# Mutating a minibinder against an Ogr/Delta-type zinc finger protein

The target is the zinc finger Ogr/Delta-type domain-containing protein from Leptolyngbya sp. 'hensonii'.

Target sequence: MCPYCGAVAIVDDGNKVYQTTAHGPMWICANYPDCDAYVGAHPDGKPLGTLANAELRRLRQQVHKAFNPIWKDGALSRGEAYGWLAAAMGLNRQTAHIGQFDVEQCKQALEICQEKNANP

Starting binder sequence: NKIRRFLKEFEEFKKMILEMVKQGESPSEELYYIQEEFDELMRFLDEIGKILAEKGGREKLKELEEARDEIIRKMAELREKILEASS

Here is the predicted structure of the unmutated complex.
Amino acid sequence: MCPYCGAVAIVDDGNKVYQTTAHGPMWICANYPDCDAYVGAHPDGKPLGTLANAELRRLRQQVHKAFNPIWKDGALSRGEAYGWLAAAMGLNRQTAHIGQFDVEQCKQALEICQEKNANP
Amino acid sequence: NKIRRFLKEFEEFKKMILEMVKQGESPSEELYYIQEEFDELMRFLDEIGKILAEKGGREKLKELEEARDEIIRKMAELREKILEASS
Repeated sequence: MCPYCGAVAIVDDGNKVYQTTAHGPMWICANYPDCDAYVGAHPDGKPLGTLANAELRRLRQQVHKAFNPIWKDGALSRGEAYGWLAAAMGLNRQTAHIGQFDVEQCKQALEICQEKNANP
Repeated sequence: NKIRRFLKEFEEFKKMILEMVKQGESPSEELYYIQEEFDELMRFLDEIGKILAEKGGREKLKELEEARDEIIRKMAELREKILEASS
């Protein structure tokens, strides 16, 4: 169910959003484009995260861009970095998925990651 | 250049994603990230294409369209490889 307008989420081949299937399968709010919530899917159709409007999608990408260097260029492995972020946010490792964060979680994670990058 | 930066990062994530799939690890977060970067780049290229079409930059517009098509092919290839590796 779409958290913004309450409509069902439907699986689409991406044509509605991009006028091409090149973006792959995705989950889109049934009220798209009036409600612009969507999330990508694995090639097998499982969602990559939760439905997000444009604001939340942008925030999630900002968090990814701040978080990724911590394990790509740093001393932590990918698993260690996710464990660290989860602990800093008061989440368990299983729920520390940026693709599932809400707006407040994204803001919290972004601050935490930015501080870490400043003080590696 | 945005295209060059995306392609470099895409190749890094492609290798990592495919290795994760082979090891049985979920690449959801990594695929989420690179797919959103791809979408952002496509929107950017569409905007540049409008400017070039308005100003009559046909040669540059053709170059932009070719680069766009190549990026689309690379994403499609990654999705195919993920499916093959997951089977």

All structures and binding effects here are computed estimates, untested by experiment.

## Tyr32→Asp and Glu36→Leu

On binder helix 2, Tyr32 lies against target Val39, Leu48, Arg60, His64 and Gly99, while Glu36 touches target Gln61. Against the target, the pair makes for a better predicted binder and becomes the current lead.

Asp32 hydrogen-bonds to target His64, and Leu36 spreads across target Arg57, Arg60 and Gln61. Leucine may suit the hydrocarbon stems of these polar side chains, though either mutation could be responsible.

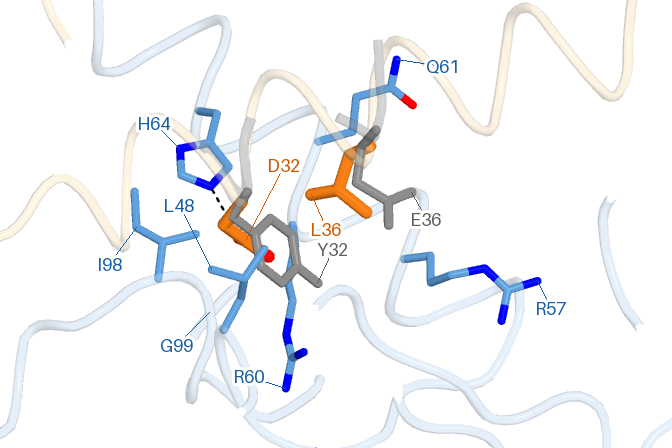
Tyr32→Asp and Glu36→Leu near target Arg57, Arg60, Gln61 and His64, with old side chains gray, new ones orange and target residues blue. Only one of the repeated predictions is pictured each time, with dashes for its possible hydrogen bonds; the text goes by what most predictions agree on, which may be fewer bonds.

## Phe13→Glu, Leu36→Glu and Asp39→Met

Binder Phe13 touches target Lys72, Leu36 covers the patch around target Arg60, and Asp39 bonds with target Tyr18, Tyr38 and Arg57. The variant shows reduced predicted binding.

Glu13 and Glu36 form salt bridges with target Lys72 and Arg57, respectively, while Met39 rests against target Val17, Tyr18 and His23. The new charge pairs may not repay the loss of nonpolar contacts and of Asp39's polar network.

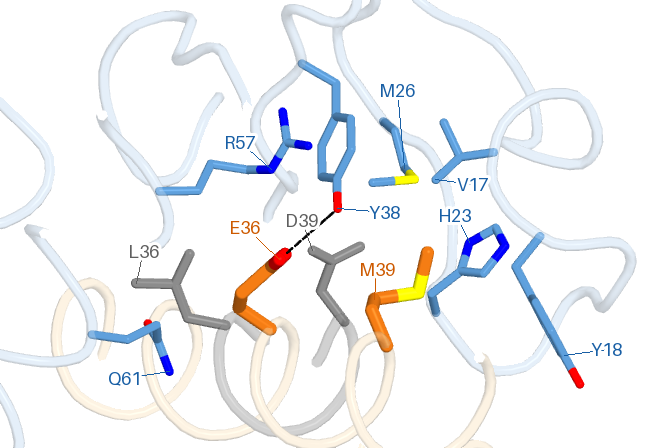
Asp39→Met and Leu36→Glu with target Tyr18, Tyr38, Arg57 and Gln61.

## Leu36→Phe and Arg68→Ile

Binder Leu36 contacts target Arg57, Arg60 and Gln61, and Arg68, on helix 3, hydrogen-bonds to the backbone of target Tyr18. This variant is predicted to engage the target less strongly than the current lead does.

Phe36 loses target Arg60, and Ile68 finds no lasting partner. A rigid ring may fit less well than leucine, or the missing backbone bond may matter.

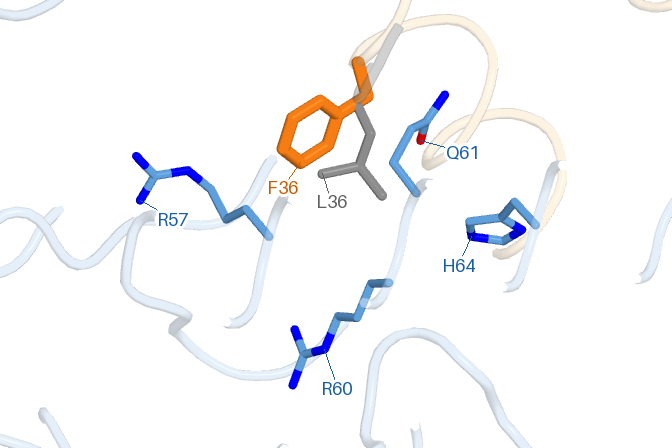
Leu36→Phe beside target Arg57, Arg60, Gln61 and His64.

## Glu12→Ile, Glu29→Lys and Leu36→Gln

Binder Glu12 pairs with target Lys72, Glu29 hydrogen-bonds to target His97 and the backbone of Ile98 and Gly99, and Leu36 covers the target's Arg60 patch. With these mutations, the binder is predicted to hold the target far less firmly.

No reliable bound arrangement emerges, so the new contacts are unknown. One suspect is Lys29, which reverses the charge and cannot accept hydrogen bonds from backbone amides.

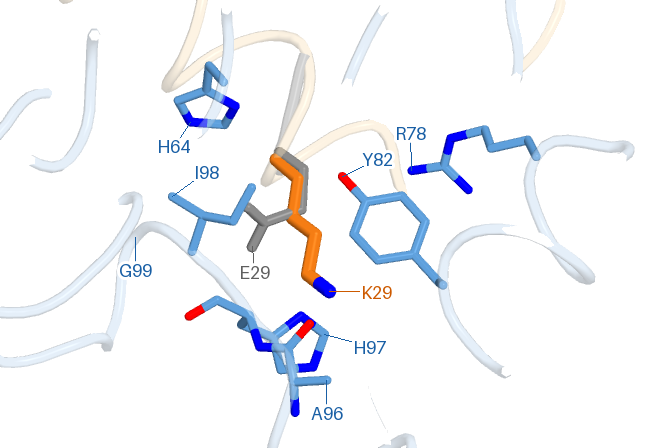
Glu29→Lys, overlaid on the earlier design's pose, near target Tyr82, His97, Ile98 and Gly99.

## Tyr33→Thr and Asp39→Leu

Binder Tyr33 leans on target His64 and Lys65, and Asp39 links target Tyr18, Tyr38 and Arg57. With both replaced, the binder is expected to rank below the current lead.

Thr33 hydrogen-bonds to target His64 but no longer reaches Lys65. Leu39 touches target Val17 and both tyrosines without polar bonds. Losing either the ring's reach or the aspartate's bonds could explain the drop.

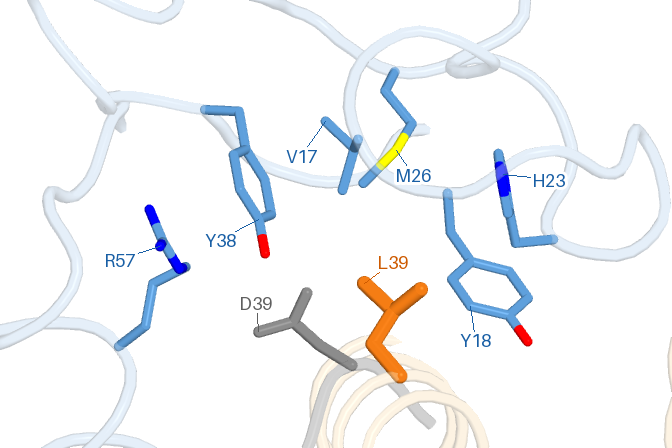
Asp39→Leu among target Val17, Tyr18, Tyr38 and Arg57.

## Asp32→His, Tyr33→Thr and Ala76→Val

Binder Asp32 hydrogen-bonds to target His64, Tyr33 spans target His64 and Lys65, and Ala76 grazes target Ala22 and His23. Swap in these mutations and the binder ends up weaker in the prediction.

His32 and Thr33 both bond to target His64, His32 also touches target Leu48 and Arg60, and Val76 meets target His23. Thr33 recurs from the previous variant, suggesting without proving that removing the ring is costly.

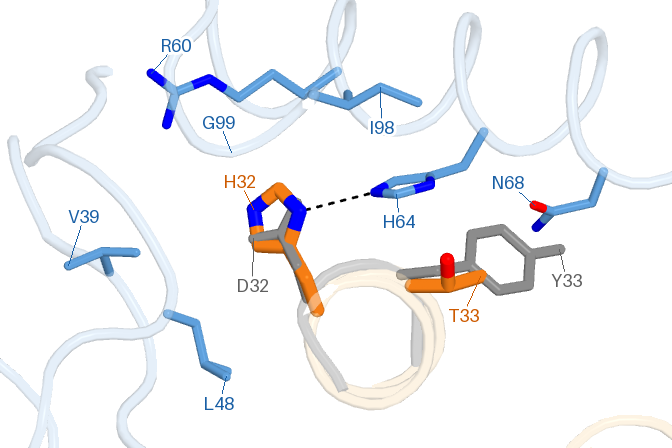
Asp32→His and Tyr33→Thr near target Leu48, Arg60 and His64.

## Met20→Phe, Glu29→Gln and Glu77→Asp

Binder Met20, on helix 1, touches target Arg78, Glu29 sits against target Tyr82 and His97 through Gly99, and Glu77 has no stable partner. Together, the mutations make for a better predicted binder, and all three enter the current lead.

Phe20 reaches target Trp71 as well as Arg78, Gln29 bonds to the backbone of target Ala96 and Ile98, and Asp77 stays unengaged. Binder Ser26 and Glu30 gain hydrogen bonds to target Arg78 and Tyr82, respectively. Broader aromatic packing may help, as may an amide that both donates and accepts hydrogen bonds.

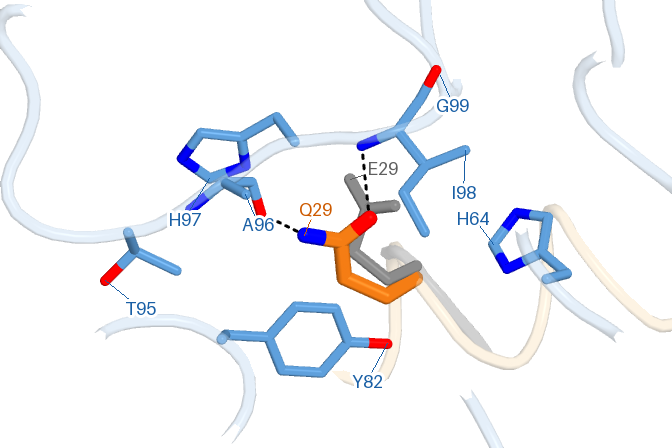
Glu29→Gln with target Tyr82, Ala96, His97 and Ile98.

## Phe20→Trp, Phe38→Tyr and Arg79→Glu

Binder Phe20 contacts target Trp71 and Arg78, Phe38 contacts target Tyr18 and His23, and Arg79 meets target Pro43 and the His23 backbone. The variant shows reduced computed binding.

Both new rings keep their partners, and binder Tyr38 adds a hydrogen bond to target His23. Glu79 bonds to the backbone of target Gly24, while binder Gln35 loses target His23 and Gly40. The bulkier rings may disturb their neighbors, but no single cause stands out.

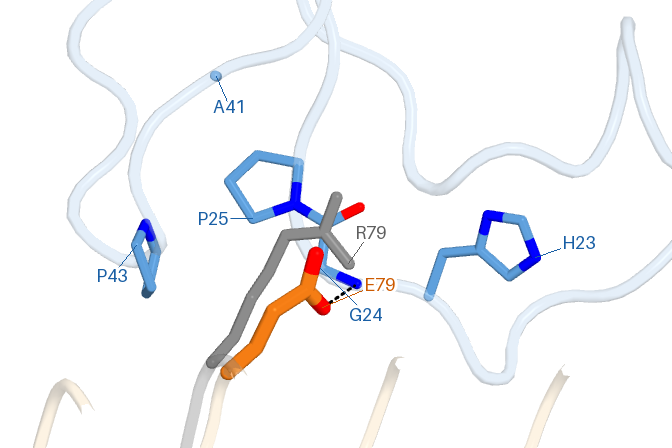
Arg79→Glu beside target His23, Gly24 and Pro43.

## Met16→Phe and Tyr33→Gln

Binder Met16 rests on target Trp71 and Lys72, and Tyr33 on target His64 and Lys65. The modeled variant engages the target less strongly than the current lead does.

Phe16 keeps the same partners, while Gln33 trades target Lys65 for a hydrogen bond to Asn68. This again suggests that position 33 prefers a ring, although Phe16 may share the cost.

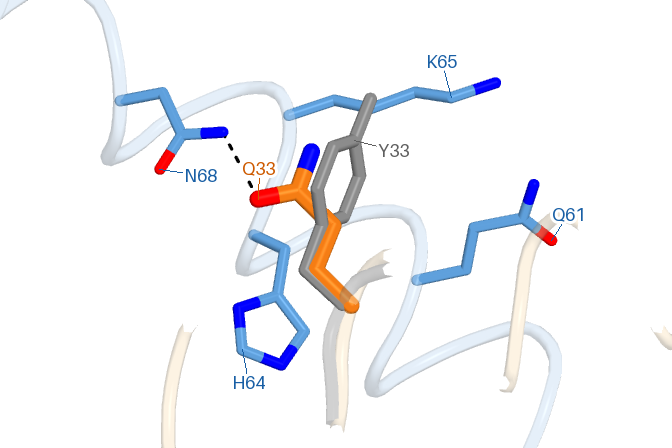
Tyr33→Gln near target His64, Lys65 and Asn68.

## Asp39→Thr, Glu40→Ser and Ile82→Val

Binder Asp39 bonds with target Tyr18, Tyr38, Arg57 and Arg58, Glu40 hydrogen-bonds to target Gln61, and Ile82 touches target Pro43. With these mutations, the binder is expected to hold the target less firmly.

Thr39 touches the tyrosines without bonding, Ser40 scarcely reaches target Gln61, and Val82 keeps its contact. The lost polar interactions along helix 2 are the likeliest explanation.

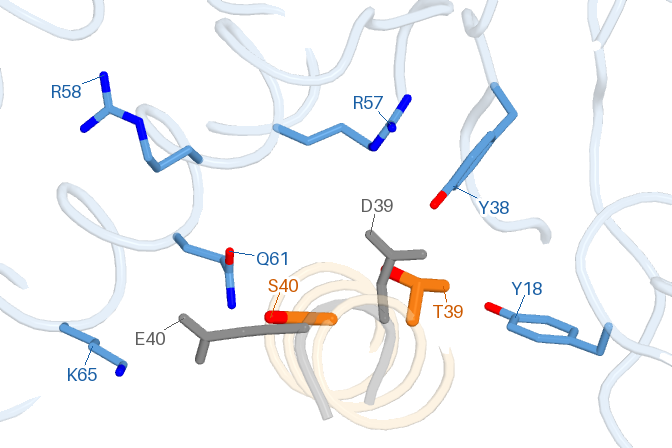
Asp39→Thr and Glu40→Ser with target Tyr18, Tyr38, Arg57 and Gln61.

## Phe13→Met and Glu59→Arg

Binder Phe13 lies against target Asn68 and Lys72, whereas Glu59 makes no persistent contact. With the pair, the binder is predicted to rank below the current lead.

Met13 only brushes target Lys72, and Arg59 stays off the interface. Reduced packing by helix 1 seems the likely cause, though a longer-range effect of the charge reversal remains possible.

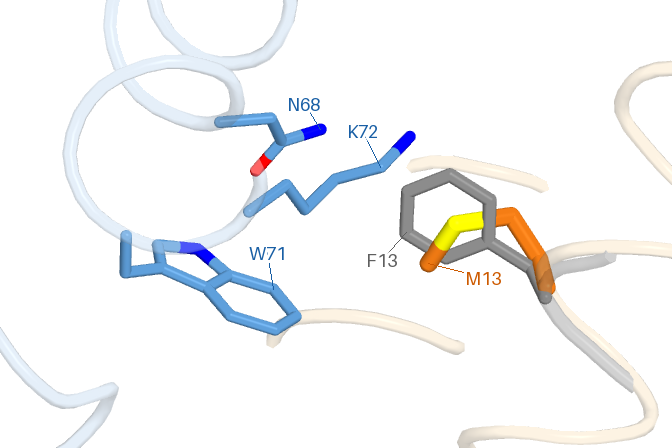
Phe13→Met beside target Asn68, Trp71 and Lys72.

## Glu40→Met, Arg43→Met and Arg79→Ser

Binder Glu40, Arg43 and Arg79 hydrogen-bond to target Gln61, Tyr38 and the His23 backbone, respectively. Swap in the three mutations and the result is a weaker predicted binder.

Met40 lies along target Arg57, Arg58 and Gln61, Met43 touches target Tyr18, and Ser79 touches target Pro43. All three hydrogen bonds disappear. The losses on helix 2 may outweigh any relief from removing binder Arg43's positive charge near target Arg57.

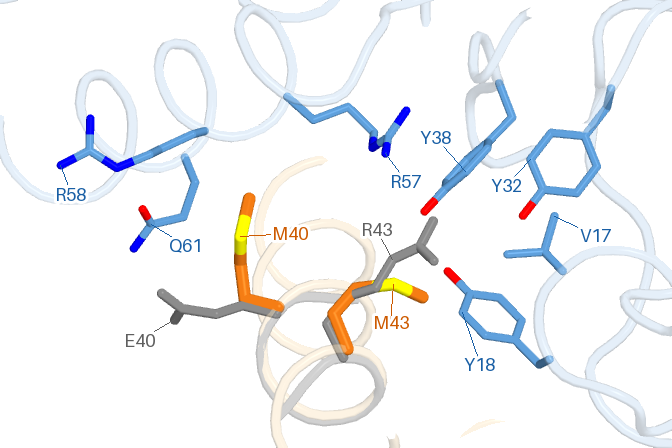
Arg43→Met and Glu40→Met near target Tyr18, Tyr38, Arg57 and Gln61.

## Asn1→Ser and Arg79→Gln

Binder Asn1 has no regular target partner, while Arg79 touches target Pro43 and bonds to the His23 backbone. The variant is predicted to engage the target far more strongly than the current lead does, and both mutations carry forward.

Ser1 remains unengaged, and Gln79 keeps only target Pro43. Nothing new forms, so the contacts do not explain this large gain, and neither mutation can be credited alone.

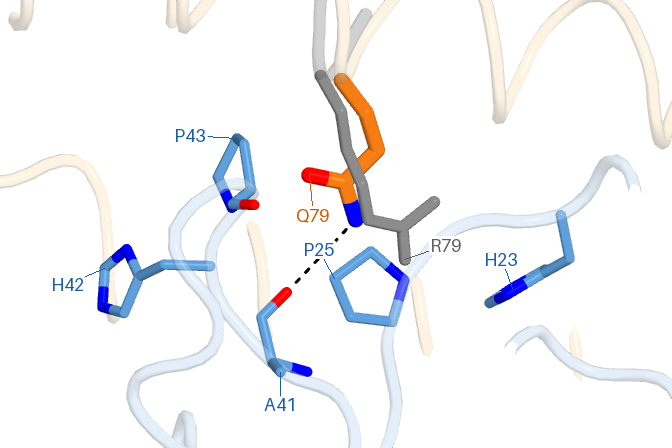
Arg79→Gln with target His23, Pro25 and Pro43.

## Phe13→Met, Pro27→Tyr and Gln35→His

Binder Phe13 contacts target Asn68 and Lys72, loop residue Pro27 skims target Arg78, and Gln35 hydrogen-bonds to target His23. With these mutations, the modeled binder holds the target less firmly.

Tyr27 reaches target His42, and His35 keeps the hydrogen bond while adding target Gly40. Met13 again makes little contact, which strengthens the inference that Phe13's packing matters.

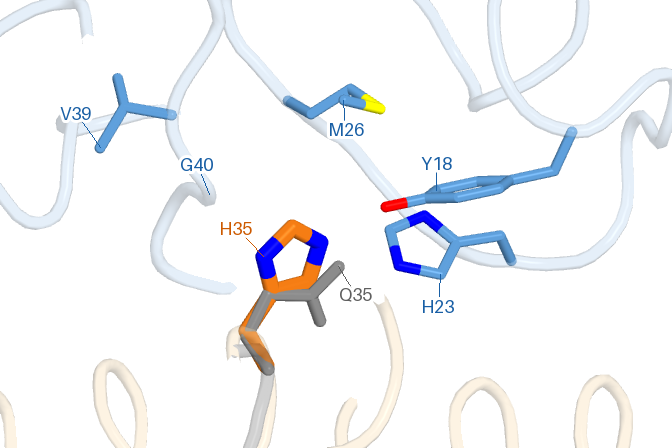
Gln35→His among target Tyr18, His23 and Gly40.

## Tyr33→Phe and Arg43→His

Binder Tyr33 covers target His64 and Lys65, and Arg43 hydrogen-bonds to target Tyr38 close to Arg57. With this pair, the binder is expected to rank alongside the current lead, which stays in place.

Phe33 preserves the packing and His43 the hydrogen bond. Unless opposing effects cancel, neither the hydroxyl at 33 nor arginine specifically at 43 seems necessary.

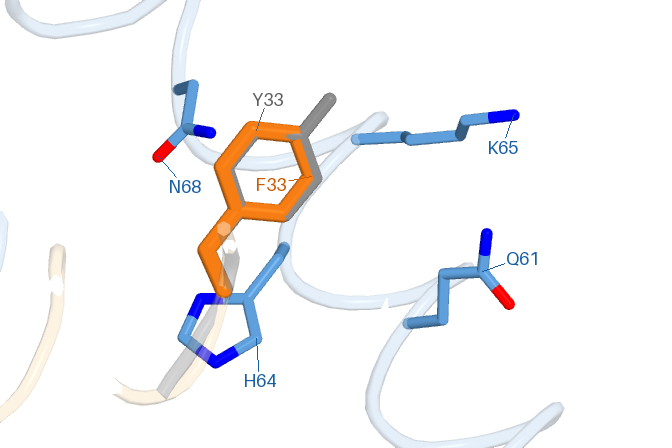
Tyr33→Phe beside target His64, Lys65 and Asn68.

## Phe38→Tyr and Asp39→Val

Binder Phe38 rests against target Tyr18 and His23, and Asp39 bonds with target Tyr18, Tyr38 and Arg57. Swap in both mutations and predicted binding ends up weaker.

Binder Tyr38 loses target His23, and Val39 touches the target tyrosines with no hydrogen bonds or salt bridge. Every variant replacing Asp39 falls behind, suggesting that its carboxylate matters, although each carries other mutations too.

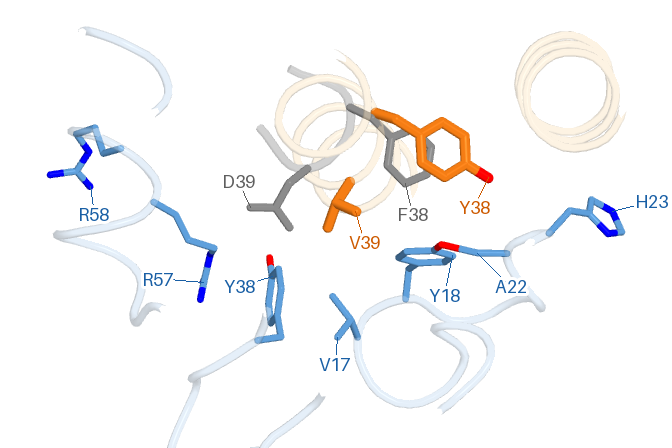
Asp39→Val and Phe38→Tyr near target Tyr18, His23, Tyr38 and Arg57.

## The resulting design and what the target favors

The best design carries Asn1→Ser, Met20→Phe, Glu29→Gln, Tyr32→Asp, Glu36→Leu, Glu77→Asp and Arg79→Gln. It is predicted to bind far better than the starting design, with a confidently modeled interface.

Final binder sequence: SKIRRFLKEFEEFKKMILEFVKQGESPSQELDYIQLEFDELMRFLDEIGKILAEKGGREKLKELEEARDEIIRKMADLQEKILEASS

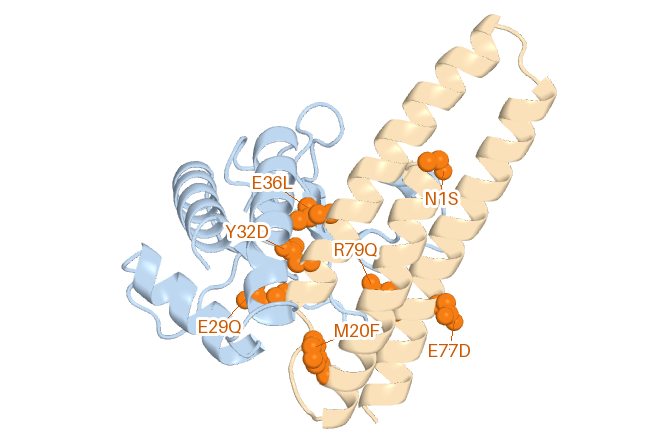
The whole final complex, with the target pale blue, the binder pale orange and side chains that differ from the start as orange spheres.

Binder helix 2 carries most of the interface. There, the predictions favor Gln29 against the target backbone at Ala96 and Ile98, Asp32 beside target His64, an aromatic ring at 33 over target His64 and Lys65, and Leu36 across target Arg57, Arg60 and Gln61. Farther along, they favor polar partners: Asp39 for target Tyr18, Tyr38 and Arg57, Glu40 for target Gln61, and a hydrogen-bonding side chain at 43 for target Tyr38.

On binder helix 1, the predictions favor phenylalanines at 13 and 20, facing target Asn68, Trp71, Lys72 and Arg78, with binder Glu12, Glu25 and Glu30 supplying salt bridges nearby. On helix 3, the best design sets Gln79, Ile82 and Leu83 against target Pro43.

The predictions disfavor variants that remove the rings at binder 13 or 33, replace Leu36 with a polar or aromatic residue, or trade Asp39's bonds for packing alone. The combination containing Lys29 fares especially poorly. Because the mutations always come in groups, each preference at a single position remains an inference.